The target is a DinB-like domain-containing protein from Actinomycetes.

Target sequence: MNSIEILTDLAQRPVEAAKRLPALTPEQLNAHPGEHPNSVAWLLWHSGREVDAQLSDLTGDEALWESFRDRFGLGQLGDTVGLGHTPEEAAAIQVDDQRLLVDYLETTLGSLVRYVSELSENDLGEIIDENWSPPVTRGVRLTSIIDDAAVHVGQAAYAAGAVTG

Starting minibinder sequence: MNLRKLKKIVEEILDLIEEVEGGNPEKVKKAKKDVRELWAGFERTVSEVNPDPDAELSPSRKFFFRYQLAKILQKYGLSDENIEAILSLLQ

Here is the predicted structure of the unmutated complex.
Amino acid sequence: MNSIEILTDLAQRPVEAAKRLPALTPEQLNAHPGEHPNSVAWLLWHSGREVDAQLSDLTGDEALWESFRDRFGLGQLGDTVGLGHTPEEAAAIQVDDQRLLVDYLETTLGSLVRYVSELSENDLGEIIDENWSPPVTRGVRLTSIIDDAAVHVGQAAYAAGAVTG
Amino acid sequence: MNLRKLKKIVEEILDLIEEVEGGNPEKVKKAKKDVRELWAGFERTVSEVNPDPDAELSPSRKFFFRYQLAKILQKYGLSDENIEAILSLLQ
């Protein structure tokens, strides 16, 4: 298994984990276990947004959010990624449709998988972001995207357990 | 880049917003408020995972701080030139 195959395998795992979540009611999706501002809905939305925005930057293509925005109905708040939300802003991310949340994440990670599958291993060493020191290579960016999605879907699974228990 | 360094850069960002947009005090006030809120939420989120402020920020964390900052500046209508000047402080 080469590095491209490893990244492709890892990129598929957060989607499969999100699909294994129990069916949640709108109340459970938007609940705040432990009074934490990040609901299951927020965590799944955020996971899709963080993959989408970073992939859009890598490809130069329009974010997939443009085709999902109206279905989410979150207004300008949904156009952010969620990083830096106040508790009130995070709580305002309310999504009643679990299938929509999972579909957005699956679509963004599916696009990421297609992007990765067309790369050679040498492409992973290319610097793609010089705004930071050290500069960020494509491989480092892809690893970070996948890791961040896995963490947030894991948080969503924990929160789902808390709200169904 | 780590939280300690980024905090200092955020202070420079706040000063630069005032410098480049000082002729519009309401815009400056709103933009600075949103940047401070971004910083507070970012610091909280990162510290919840790793409380060490000297730990290297992940590439995704760095990307999204820059991304969210750009969105704030665009929301308040700063020019592309001023936005780029402000974002360049993140290097």

All structures and binding effects described here are computed, not measured.

The first candidate carries K62Y/Y67F in the binder's helix 3, where Lys62 rests on target Trp132 and Tyr67 on target Ala53 and Val81. The pair is predicted to be very harmful, so the starting design remains the parent sequence. No reliable binding pose emerges, and neither mutation can be blamed alone.

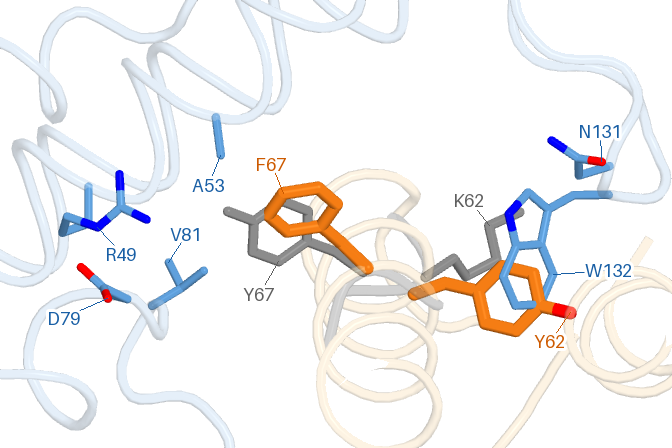
K62Y/Y67F laid onto the parent's pose near target Ala53, Val81 and Trp132, with old side chains gray, new ones orange and target residues blue. Only one of the repeated predictions is pictured each time, with dashes for its possible hydrogen bonds; the text counts only contacts that most of the models share.

K62E/L90I changes two binder residues that both lean on target Trp132. This candidate ranks lower than the parent sequence. Both replacements still reach the tryptophan, but binder Phe64 loses target Ala53, which may reflect a shift in seating.

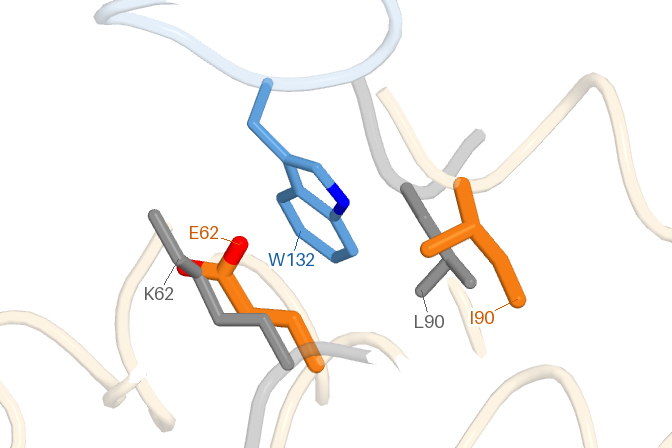
K62E/L90I beside target Trp132.

In E37N/P59E, the original Glu37 of helix 2 grazes target Gly84 and Thr86, while Pro59, at the start of helix 3, lies against target Val140 and Ser144. The candidate ranks higher and becomes the parent sequence. Asn37 skims Gly84, Glu59 keeps Val140, and binder Ser60 loses side-chain hydrogen bonds to target Gln54 and Ser144. These contacts do not explain the gain.

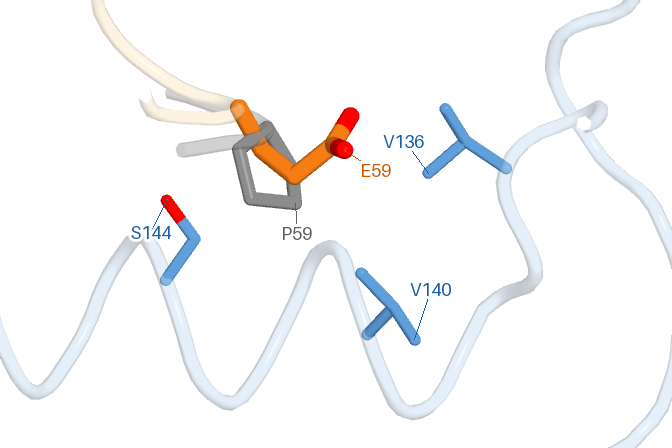
P59E near target Val136, Val140 and Ser144.

E59I/S60L replaces Glu59, on target Val140, and Ser60, now hydrogen-bonded to target Asp148 and, through its backbone, Ser144. The change is expected to hurt and is dropped. Ile59 adds target Val136, but Leu60 meets Asp148 without either bond, probably a poor trade beside a carboxylate.

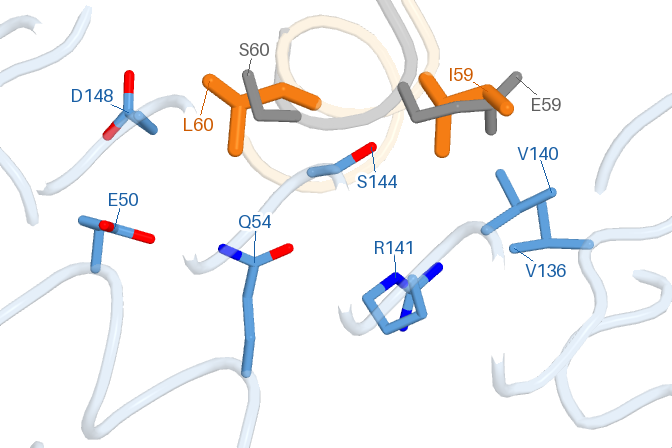
E59I/S60L among target Val136, Val140, Ser144 and Asp148.

Q68F/Q91T alters Gln68, which touches target Val81 and bonds to the Leu83 backbone, and the terminal Gln91, which touches target Asn131. It scores below the parent sequence. Phe68 lies on target Thr80 and Val81, while Thr91 hardly reaches Asn131. Moving position 68 off Leu83 may contribute.

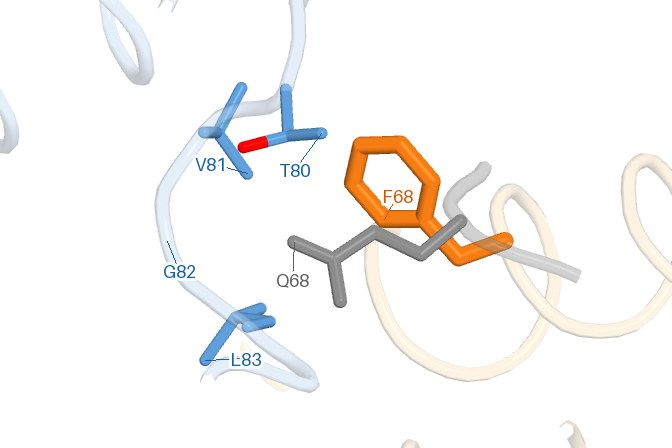
Q68F beside target Thr80, Val81 and Leu83.

The single mutation F63T removes a helix 3 ring that lies across target Gln54, Asp57 and Arg141. It ranks far lower. The binder can no longer be placed with confidence, suggesting that a small, branched threonine cannot cover this broad polar patch.

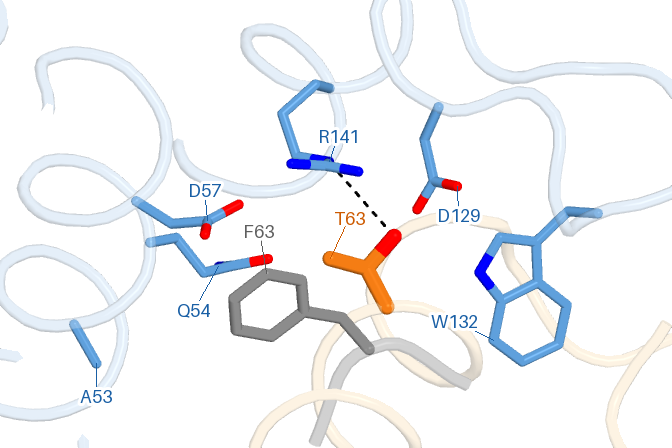
F63T near target Gln54, Asp57 and Arg141.

Binder Glu59 and Lys62, touching target Val140 and Trp132 respectively, change together in E59M/K62V. This is expected to hurt greatly. No dependable pose is found; valine's short reach and weak preference for helices are possible causes.

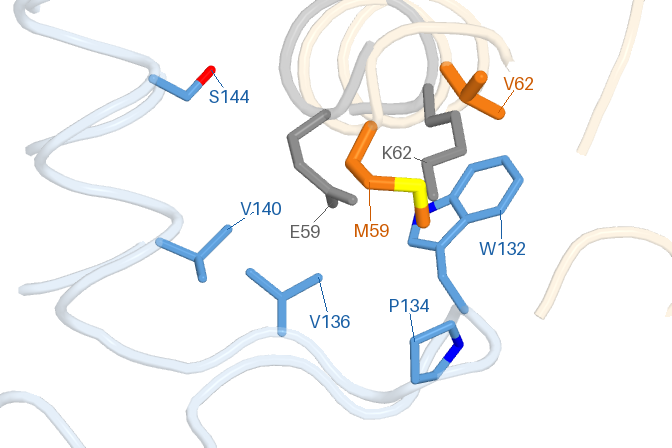
E59M/K62V laid onto the parent's pose near target Trp132 and Val140.

R44E/E59F pairs another replacement of Glu59, on target Val140, with a charge reversal at Arg44, which bonds from helix 2 to the backbone of target His85. The candidate scores far below the parent sequence. Its placement is uncertain, but glutamate cannot donate a hydrogen bond as arginine does, which may matter.

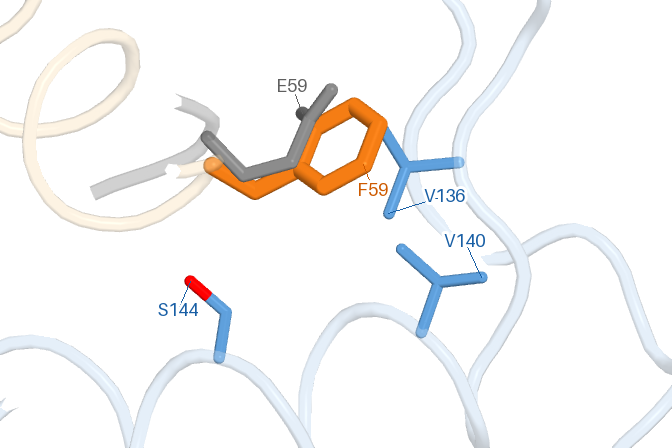
E59F near target Val136, Val140 and Ser144.

E59L/K62Y again alters the binder's contacts with target Val140 and Trp132. The predicted harm is large. Leu59 now meets target Trp132, Val136 and Ser144, and Tyr62 also lies on Trp132, while binder Ser60 and Arg66 lose their bonds to target Asp148 and Asn131. Crowding around the tryptophan may displace these polar contacts.

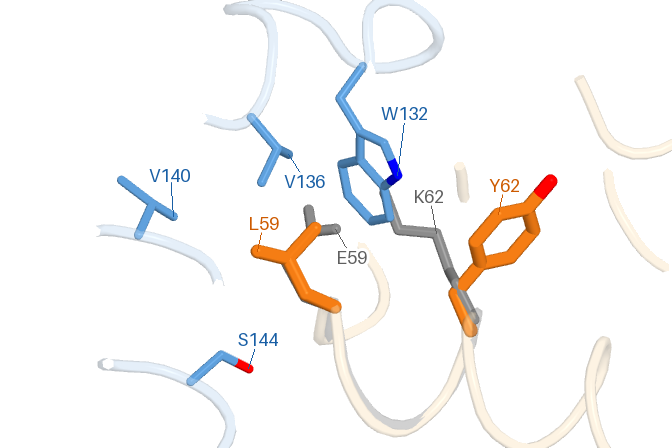
E59L/K62Y around target Trp132, Val136 and Ser144.

E48P/F65I changes two peripheral residues: Glu48 brushes target His36, and Phe65 brushes target Leu83. It ranks much lower and yields no trustworthy pose. Proline may disrupt helix 2, although the mutation in helix 3 could also contribute.

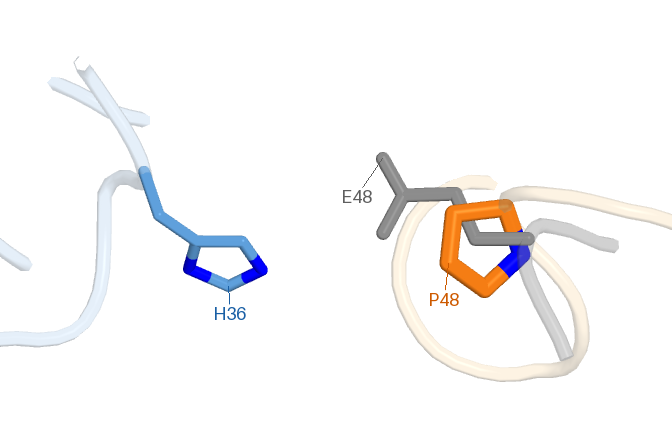
E48P laid onto the parent's pose near target His36.

Q91N shortens the binder's terminal side chain, which rests on target Asn131. It is predicted to be harmless, but brings no gain and is not kept. Asn91 makes the same contact, so either amide seems to serve.

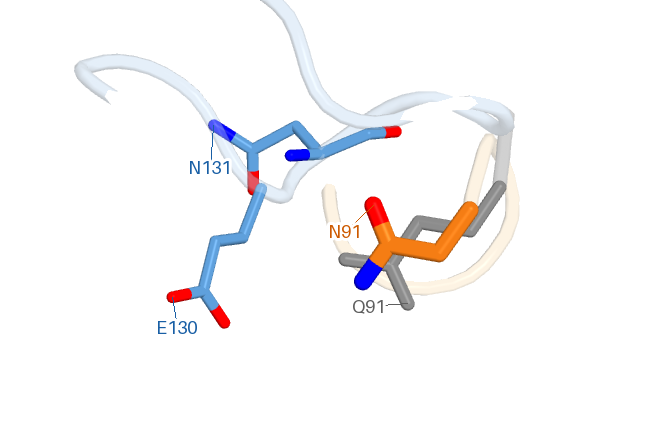
Q91N beside target Glu130 and Asn131.

S60N/F64M replaces Ser60, bonded to target Ser144 and Asp148, and Phe64, nestled among target Glu50, Ala53, Gln54, Val81 and Leu83. The candidate scores about level with the parent sequence, which stays. Flexible Met64 retains all those neighbors except Ala53. Asn60 merely touches Asp148, but a new bond from binder Glu59 to target Ser144 may compensate.

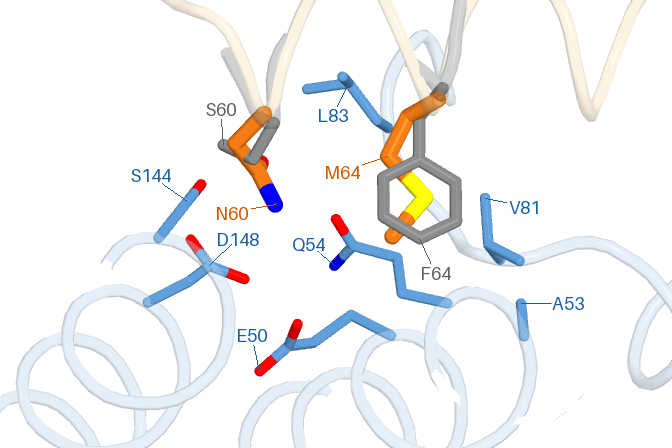
S60N/F64M among target Glu50, Gln54, Val81, Leu83 and Asp148.

In T45E/E59A, the outgoing Thr45 of helix 2 scarcely reaches target Gly84, and Glu59 lies on target Val140. This candidate ranks far higher and becomes the parent sequence. Glu45 hydrogen-bonds to target His46 and His152, despite the like charge of target Glu50 nearby. Ala59 keeps Val140 and bonds through its backbone to target Ser144, while binder Ser60 regains target Gln54. Both the histidine bonds and a closer seating of helix 3 plausibly help, but their shares cannot be separated.

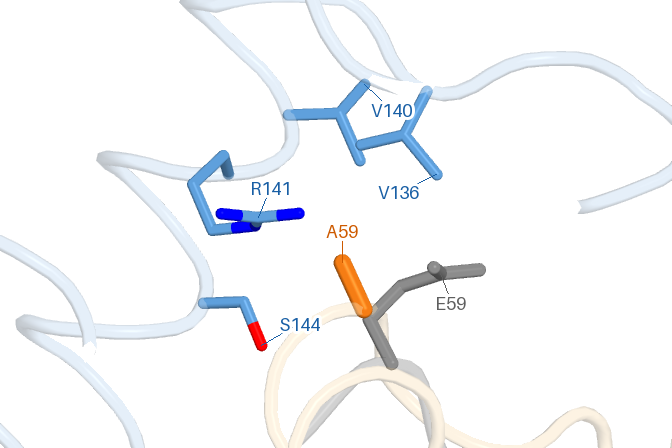
E59A near target Val140, Arg141 and Ser144.

Q68V removes the glutamine that touches target Val81 and Leu83 and bonds to the latter's backbone. The mutation is predicted to be helpful and joins the parent sequence. Val68 contacts only Leu83, so a compact nonpolar group against this leucine appears to outweigh the lost hydrogen bond.

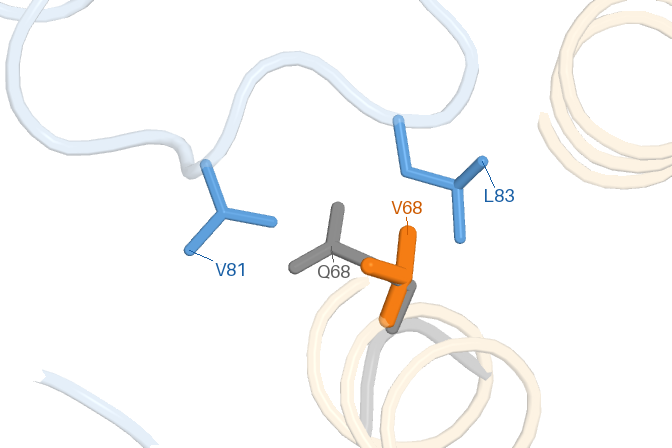
Q68V beside target Val81 and Leu83.

M1R/L38V changes Met1, on target Trp132, and Leu38 of helix 2, on target Leu83. It scores below the parent sequence. Arg1 keeps the tryptophan contact, but Val38 leaves Leu83 and only grazes target Gly84. Lost hydrophobic packing is a likely cost.

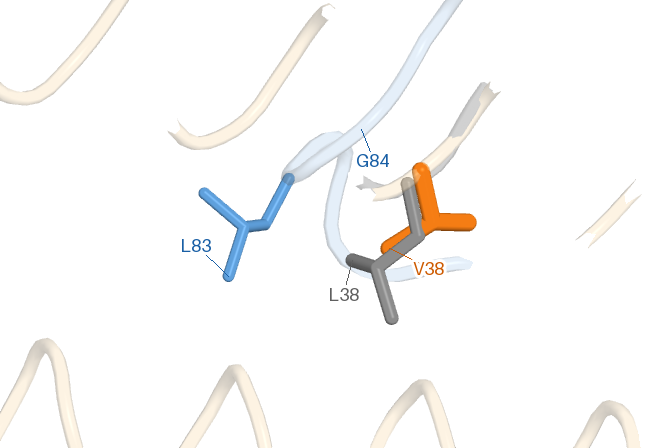
L38V near target Leu83 and Gly84.

E48R/V68I replaces Glu48, now hydrogen-bonded to target His36, and Val68, on target Leu83. The pair is expected to hurt and is set aside. Arg48 bonds to target Asn38 instead, and Ile68 adds target Val81, while binder Leu38 loses Leu83. Either the missing histidine bond or extra bulk at position 68 could be responsible.

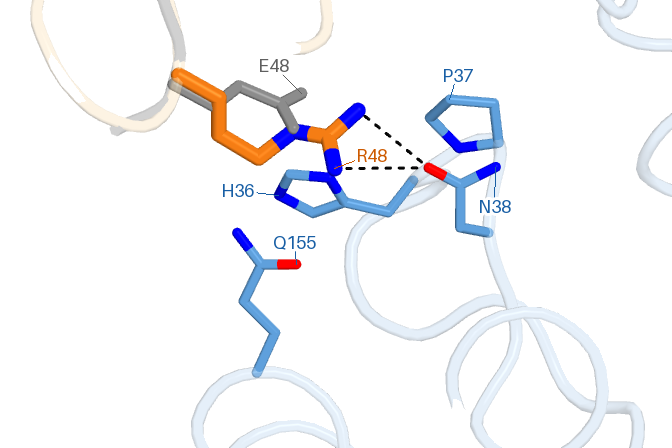
E48R near target His36 and Asn38.

S60M replaces a serine that now hydrogen-bonds to target Gln54, Ser144 and the Ile145 backbone. It ranks far lower. Met60 touches all these and target Glu50 and Asp148, but keeps only its backbone bond to Ser144, and binder Arg61 loses a salt bridge to Glu50. Nonpolar bulk apparently cannot substitute for this polar network.

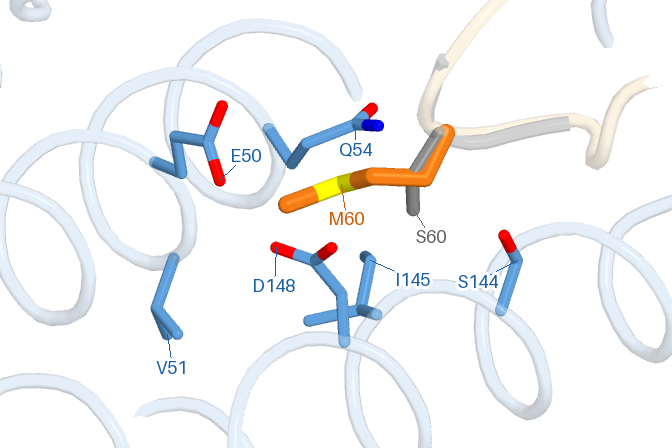
S60M among target Glu50, Gln54, Ser144, Ile145 and Asp148.

S60N exchanges the same serine, bonded to target Gln54, Ser144 and Ile145, for an amide. It is predicted to be harmless, leaving the parent sequence unchanged. Asn60 keeps the backbone bond and touches target Ser144 and Asp148. Since it too lacks serine's side-chain bonds, modest size and polarity seem more important than those particular bonds.

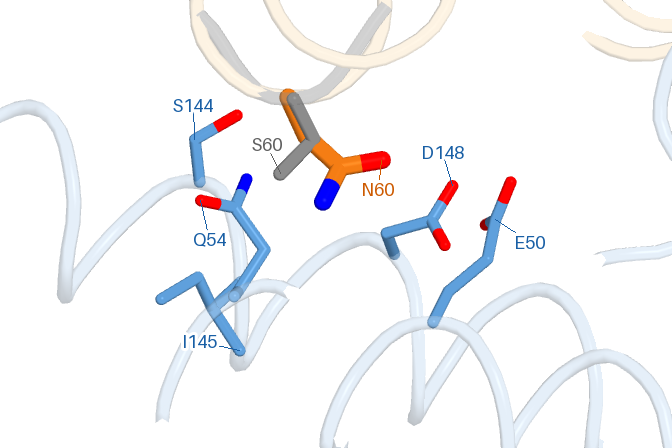
S60N near target Gln54, Ser144 and Asp148.

The best design overall carries E37N/T45E/P59A/Q68V and ranks far higher than the start, with a confidently predicted interface.

Final sequence: MNLRKLKKIVEEILDLIEEVEGGNPEKVKKAKKDVRNLWAGFEREVSEVNPDPDAELSASRKFFFRYVLAKILQKYGLSDENIEAILSLLQ

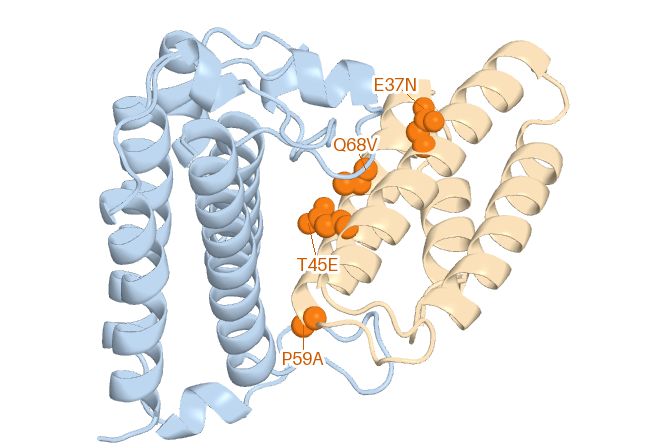
The final complex, with the target pale blue, the binder pale orange and side chains that differ from the start as orange spheres.

The predictions favor a binder that meets this target with helices 2 and 3. On helix 2, they favor glutamates at positions 45 and 48 facing the target histidines, though neither was varied alone. Helix 3 does best with a small residue at 59, also judged only in combination, serine or asparagine at 60, and phenylalanine at 63. Position 64 appears to accept phenylalanine or methionine, and Arg61 complements target Glu50 and Asp148. Target Leu83 suits nonpolar cover from binder Leu38, Phe42 and a compact Val68, while binder Met1, Lys62 and Leu90 surround target Trp132.

The predictions disfavor large nonpolar residues at binder position 60 and threonine at 63. Paired mutations also caution against replacing the binder's Lys62, reversing the charge of Arg44, shortening Leu38 or putting proline in helix 2.